# Substitutions in a nanobody against a bacterial DUF3223 domain-containing protein

The target, a DUF3223 domain-containing protein: MARGRPVILKTRSFDKKGDASKYFAEMLNRYRPGETVSEEDALDLASLLERHPESVEKIGDGIHHFEVQAADYATQCFRVVRLDGTWDKFSYHTCISTEPALVD

The starting nanobody, numbered sequentially along the chain: QVQLQESGGGLVQAGGSLRLSCTTSGFTVSSYAMSWFRQAPGEEREFVGAIIVLGDRIDYADSVKGRFTISRDNAKNTFYLQMNSLKTEDTAVYYCAKARGFIAKPKEEYFDYWGQGTQVTVSS

The predicted pose of the binder on its target:
Amino acid sequence: MARGRPVILKTRSFDKKGDASKYFAEMLNRYRPGETVSEEDALDLASLLERHPESVEKIGDGIHHFEVQAADYATQCFRVVRLDGTWDKFSYHTCISTEPALVD
Amino acid sequence: QVQLQESGGGLVQAGGSLRLSCTTSGFTVSSYAMSWFRQAPGEEREFVGAIIVLGDRIDYADSVKGRFTISRDNAKNTFYLQMNSLKTEDTAVYYCAKARGFIAKPKEEYFDYWGQGTQVTVSS
């Protein structure tokens, strides 16, 4: 059986993508729609969001905080709230599945 | 309670060096974007440099690139500006500032806490 690829964030590392998925799924499930993500969890989310293929657009001028919002089919997802007050949603699955460019 | 206090300013001749310190309390300095700004008399406050996004990128204003270096000491909760090859145009009050989050572009309005400032005077 092939080994899963590691996910290395600035704040923590995971041996394989499944471990990262479980971690962020559990994080998401600690919140209800409309709630603000804690400062501690936000460090992990900021590190994760940098992996997103649209990270430049989603981060914009910078990250104020993260929230959880309702999503389709009675689910929920993370939202990044930018420093200018605008926001966007993002998938932690997309962040995890995207391989970073060559990293030192 | 968030507090920032600059020190290390003074009078120096052109070509000289100074190191500014920003001692912080009430937050973990490594968890936020931190910036130096400066203001000369009669001018708007201008960006000098910042540590951006989890401390992995440092941006400088074009006017100071190659002469100024930003660093931080997380154990001491202290943020630094090393200024070398000083010019009379560098004369200003220098402020350290804490962002309200992680920044990718430095704009003055993204900083919610500011120090009192320290005067740097560069004589010819």

All structures and binding effects described here were computed rather than measured.

## Step 1: A104R

Substitution A104R — predicted effect: strongly favorable for binding. In the binder's CDR3 loop, Ala104 had rested against target Asp61 and shared a backbone hydrogen bond with it. Arg104 kept both contacts, packed against target Ile59 and hydrogen-bonded to the backbone of target Gly60. Its longer reach apparently outweighed the loss of a backbone bond from binder Lys105 to Asp61. This variant became the template, the best design so far and the basis for further substitutions.

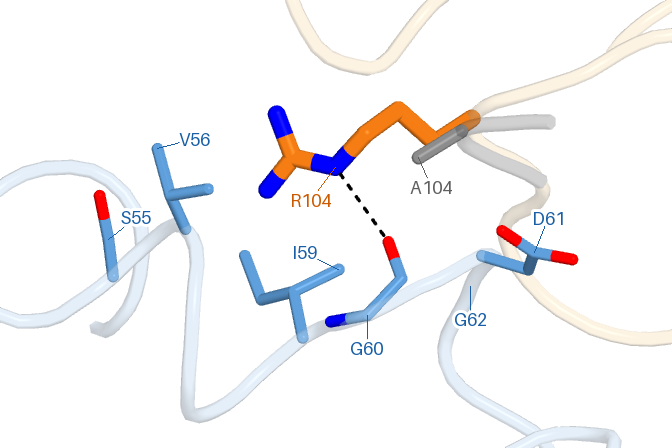
A104R beside target Ile59, Gly60 and Asp61, with the old side chain gray, the new one orange and target residues blue. Dashes in these pictures mark polar contacts in a single prediction; the text counts only contacts that most of the models share.

## Step 2: I103W

Swapped into the template, I103W severely impaired predicted binding. Ile103 in CDR3 had packed against target Leu83, whereas the tryptophan variant could not be placed reliably. The indole may have been too bulky for this site. Ile103 stayed.

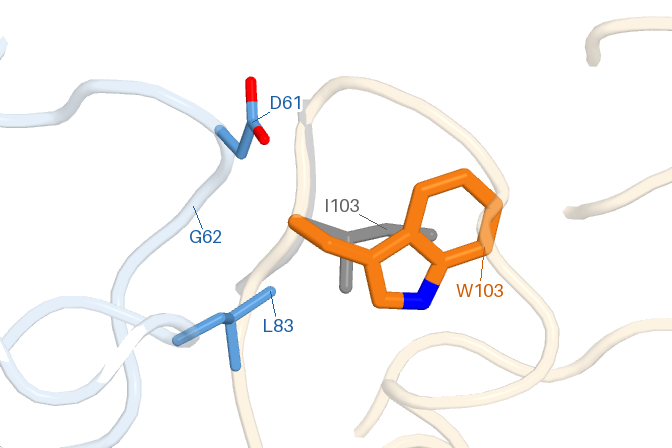
I103W near target Asp61, Gly62 and Leu83.

## Step 3: I103V

The binding prediction for I103V was essentially no change. Valine, one carbon smaller, still reached target Leu83, and binder Lys105 gained packing and a backbone bond with target Asp61. Either compact, branched side chain seemed sufficient, and the template was unchanged.

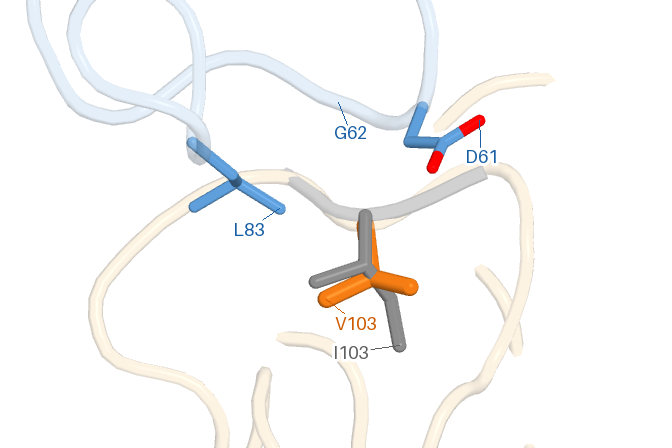
I103V near target Asp61, Gly62 and Leu83.

## Step 4: R100N, I103P, R104G and K107R

Substitutions R100N, I103P, R104G and K107R — predicted effect: unfavorable for binding. Within CDR3, positions 100 and 103 stopped packing firmly against target Leu83. Gly104 retained only the backbone bond to target Asp61, and Arg107 lacked the salt bridge that lysine had made there. Binder Tyr32 gained contact with target Leu43, but the loop's grip appeared looser overall. No single substitution could be blamed, and none was kept.

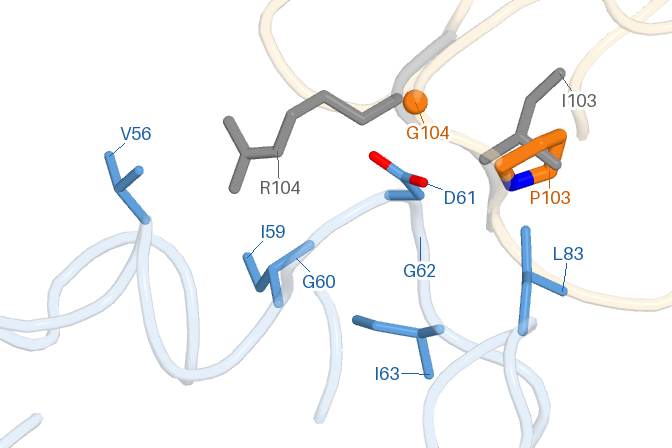
R104G and I103P beside target Ile59, Asp61 and Leu83.

## Step 5: R104S

Placed in the template, R104S weakened modelled binding. Serine hydrogen-bonded to the backbone of target Gly60 and Asp61 but lost arginine's packing against Ile59 and Asp61. This suggested that the long aliphatic stem mattered in addition to hydrogen bonding. Arg104 was retained.

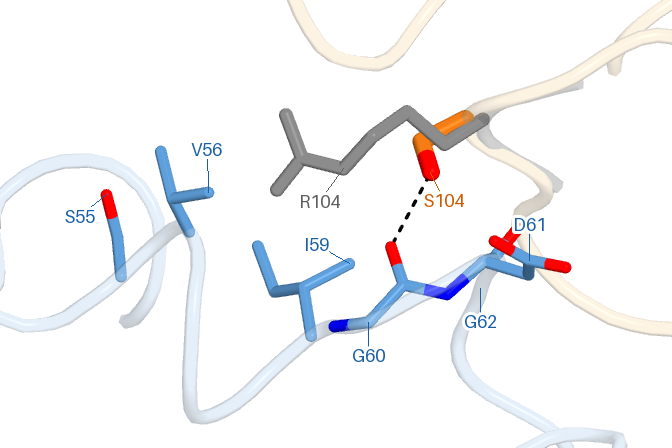
R104S beside target Ile59, Gly60 and Asp61.

## Step 6: G55R

For G55R, the computed verdict on binding was little change. In CDR2, Arg55 replaced glycine's backbone hydrogen bond to target Glu50 with salt bridges to target Glu50 and Asp104. Binder Arg104 also paired with Glu50, while binder Val53 lost its backbone bond to target Lys10. Burying charges costs hydration, which may have cancelled the gains. The template kept Gly55.

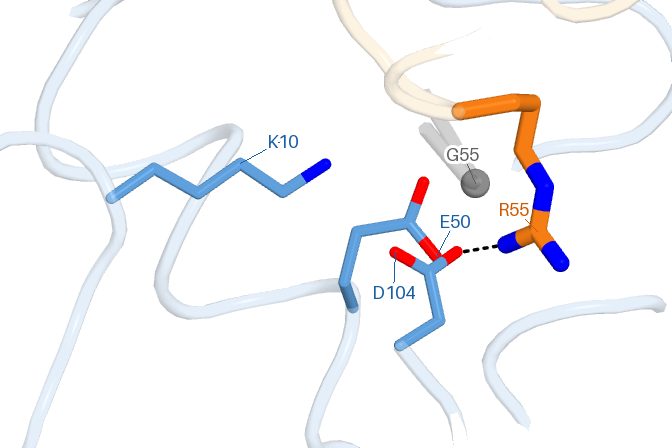
G55R among target Lys10, Glu50 and Asp104.

## Step 7: F102Y

Substitution F102Y — predicted effect: unfavorable for binding. Phe102 in CDR3 lay on a hydrophobic patch formed by the target's helical Ala42, Leu43 and Ala46 and its strand residue Ile63. Tyrosine preserved the backbone bond to Ile63 and most of the packing, but lost Ala46. Its hydroxyl probably suited this nonpolar surface poorly, and Phe102 stayed.

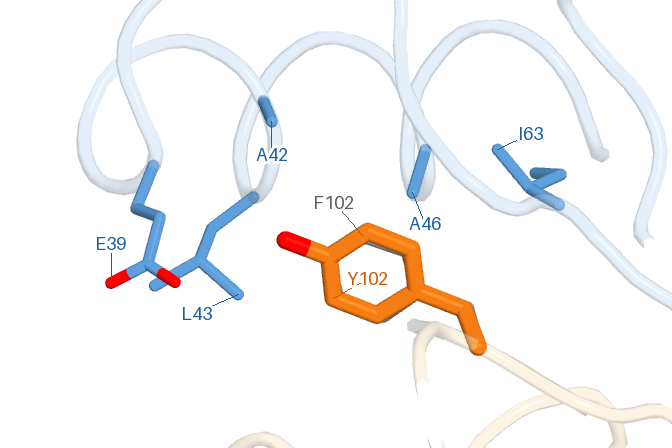
F102Y against target Ala42, Leu43, Ala46 and Ile63.

## Step 8: R104F

Introduced into the template, R104F sharply reduced predicted binding. No dependable bound arrangement emerged, so contacts could not explain the loss. A rigid ring was perhaps unable to follow the target surface from Ile59 to Asp61 as the flexible, polar-tipped arginine had. The substitution was discarded.

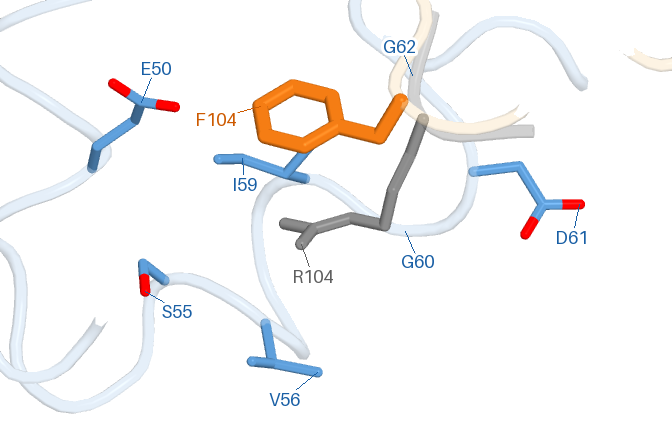
R104F near target Glu50, Ile59, Gly60 and Asp61.

## Step 9: V53W

The binding prediction for V53W was a gain. Val53 in CDR2 had offered only a backbone hydrogen bond to target Lys10. Tryptophan instead spread across target Ala46, Glu50, Ile59 and Ile63 and hydrogen-bonded to Glu50. An indole combines a broad nonpolar face with a hydrogen-bond donor, which plausibly suited this mixed surface.

Nearby, binder Leu54 moved from Glu50 to target Lys10 and Ser47, and binder Gly55 lost its bond to Glu50. Binder Tyr32 gained packing against target Glu39. This variant became the template.

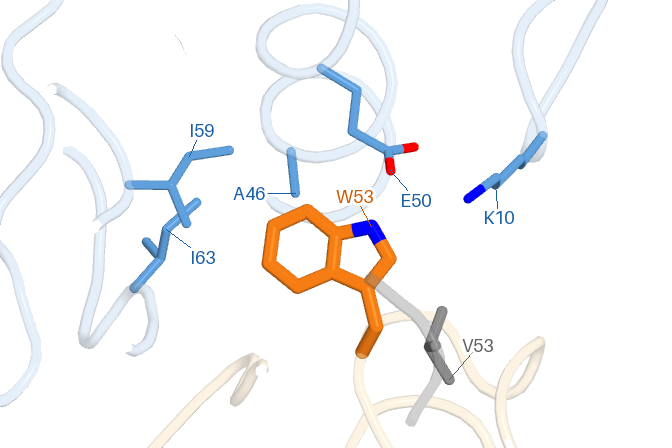
V53W among target Ala46, Glu50, Ile59 and Ile63.

## Step 10: T28S

Substitution T28S — predicted effect: neutral for binding. Thr28 in CDR1 had no persistent contact, and serine only grazed target Glu39, consistent with a peripheral position. It was not carried forward.

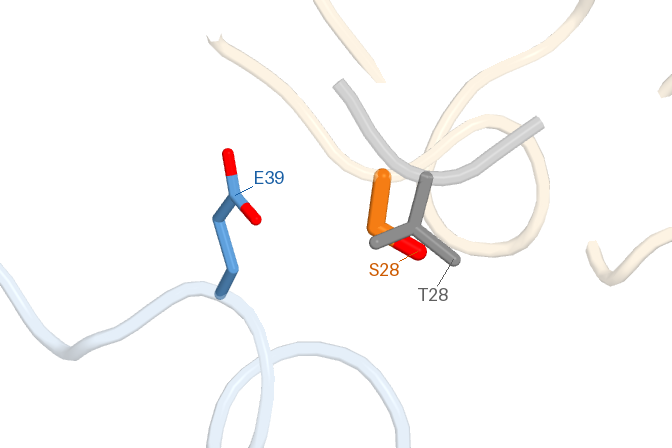
T28S near target Glu39.

## Step 11: R57W, F102D, I103L and Y110F

Swapped in together, R57W, F102D, I103L and Y110F greatly impaired predicted binding, and the variant's position on the target was uncertain. F102D put a charge where a ring had covered the hydrophobic patch, while Y110F removed the hydroxyl from a CDR3 tyrosine that had hydrogen-bonded to target Asp61. Both were plausible causes, but neither could be separated from replacing binder Arg57 near target Lys10 or binder Ile103 on target Leu83. All four were dropped.

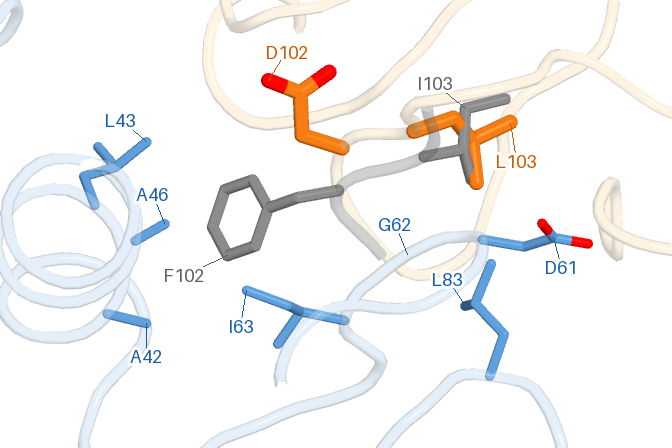
F102D and I103L, laid onto the template's pose, near target Leu43, Ala46, Ile63 and Leu83.

## Step 12: R100N, I103V, K107R and D112E

For R100N, I103V, K107R and D112E together, the computed verdict on binding was a gain. Contacts at these CDR3 positions changed little. Val103 still met target Leu83, Arg107 kept the salt bridge to target Asp61, and Asn100 and Glu112 only brushed the target around His64.

Elsewhere, binder Lys105 gained a backbone bond to Asp61, binder Ser30 settled against target Glu39, and binder Tyr32 left Glu39 for target Leu43. These shifts did not clearly explain the gain or single out a substitution. R100N and K107R had also been part of the losing set in step 4, a reminder that a group's result need not apply to each member. All four entered the template.

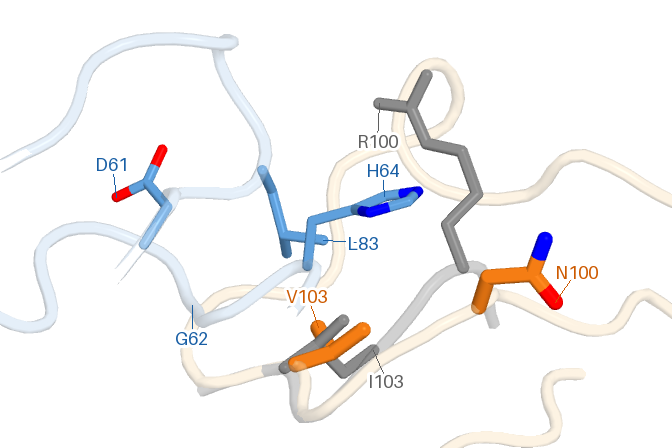
I103V and R100N near target Asp61, His64 and Leu83.

## Step 13: W53R

Substitution W53R — predicted effect: strongly unfavorable for binding. Arginine gave up the indole's contacts with target Ala46, Glu50, Ile59 and Ile63. Its backbone bonded to target Lys10, but its positive charge also lay near that lysine, possibly adding repulsion to the lost packing. Trp53 stayed.

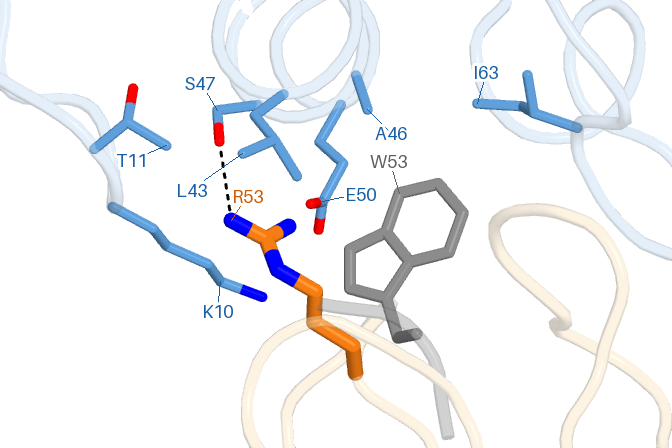
W53R among target Lys10, Ala46, Glu50 and Ile63.

## Step 14: W53I

Placed in the template, W53I severely weakened modelled binding. Isoleucine made only the backbone bond to target Lys10. Because an uncharged replacement also fared badly, the loss of tryptophan's broad packing and its bond to target Glu50 seemed the likely common cause. The template was unchanged.

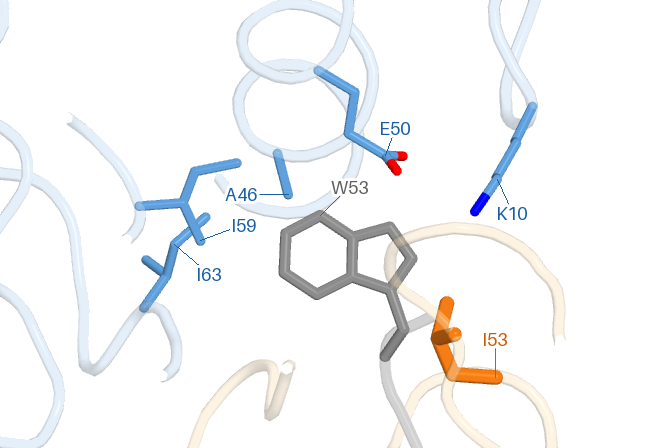
W53I among target Lys10, Ala46, Glu50, Ile59 and Ile63.

## Step 15: S30R, L54Y, N100M and G101W

The binding prediction for S30R, L54Y, N100M and G101W was a large loss. The binder did gain contacts: Tyr54 bonded to the backbone of target Leu43 and Ser47, Met100 met target His64, and Trp101 covered target Glu39, Ala42 and Leu43. However, binder position 30 lost Glu39, Tyr32 lost Leu43, and Trp53 lost target Ala46 and Ile63. The larger residues may collectively have displaced more valuable packing. None was kept.

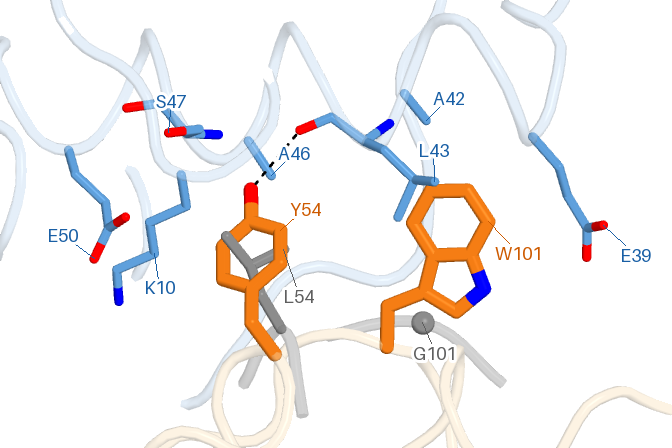
L54Y and G101W beside target Lys10, Glu39, Ala42, Leu43 and Ser47.

## Step 16: Y32F, R57L, R104K and Y110E

Substitutions Y32F, R57L, R104K and Y110E — predicted effect: strongly unfavorable for binding. Binder Lys104 still contacted target Ile59 and Asp61 but lacked the salt bridge to target Glu50 that Arg104 made in this template. Binder position 57 lost its bridge to target Asp104, and the ring at position 32 shifted from target Leu43 to Glu39. Binder Glu110 gave up tyrosine's contacts with Asp61, perhaps through charge repulsion, and scarcely reached target Leu83. The individual costs were unresolved, and the set was discarded.

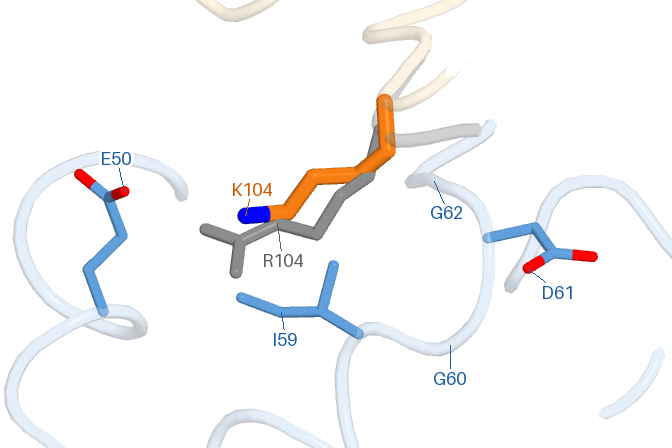
R104K beside target Glu50, Ile59 and Asp61.

## Step 17: T28N, R57G, N100L and F102I

Introduced together, T28N, R57G, N100L and F102I reduced predicted binding. Binder Ile102 kept the backbone bond to target Ile63 but none of phenylalanine's packing. Salt bridges from binder positions 57 and 107 to target Asp104 and Asp61, respectively, also disappeared, while binder Asn28 and Leu100 made only marginal contact. The missing ring was a plausible contributor, although its effect was not isolated. The template stood.

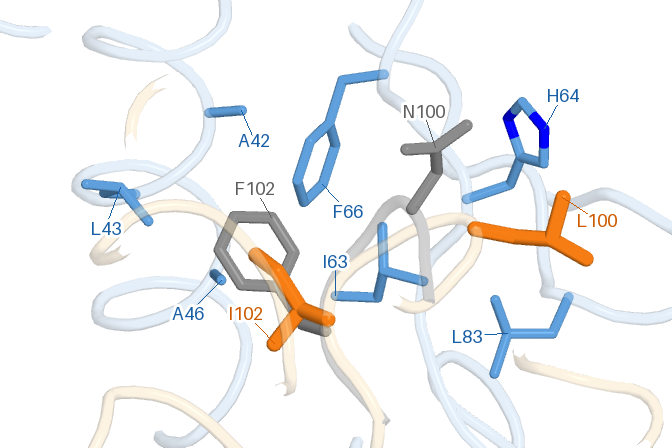
F102I and N100L near target Leu43, Ala46, Ile63, His64 and Leu83.

## The final design: V53W, R100N, I103V, A104R, K107R and D112E

The best design overall was the template from step 12, which was predicted to bind far better than the starting nanobody.

Its sequence: QVQLQESGGGLVQAGGSLRLSCTTSGFTVSSYAMSWFRQAPGEEREFVGAIIWLGDRIDYADSVKGRFTISRDNAKNTFYLQMNSLKTEDTAVYYCAKANGFVRKPREEYFEYWGQGTQVTVSS

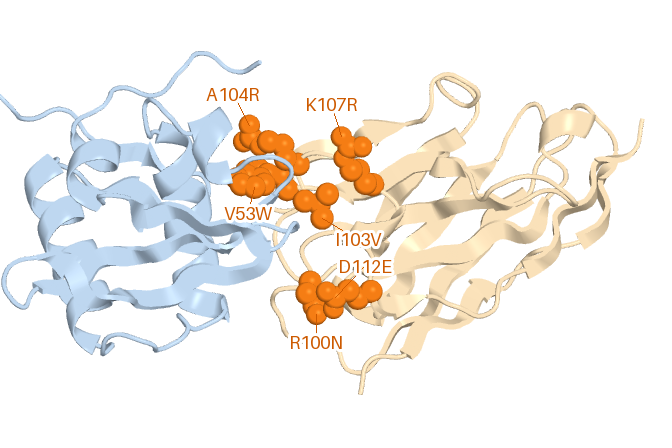
The final complex, with the target pale blue, the binder pale orange and side chains that differ from the start as orange spheres.

## What the predictions favored

The predictions favored an interface built on CDR2 and CDR3, with three binder side chains standing out. Position 53 did best with tryptophan, spanning target Ala46, Glu50, Ile59 and Ile63. Position 102 preferred phenylalanine's nonpolar ring on target Ala42, Leu43, Ala46 and Ile63. Position 104 preferred arginine, long enough to lie along target Ile59 and Asp61 and pair with Glu50.

In support, binder position 103 accepted isoleucine or valine against target Leu83. Binder Lys105, Arg107 and Tyr110 surrounded target Asp61, and binder Asp56 and Arg57 paired with target Lys10 and Asp104, although none of these five positions was varied alone.

The predictions disfavored tryptophan at binder position 103, a hydroxyl on the ring at 102, small or aromatic residues at 104, and aliphatic or positively charged residues at 53. Extra salt bridges or bulk brought no assured gain in expected binding, particularly when the packing of Trp53 was disturbed.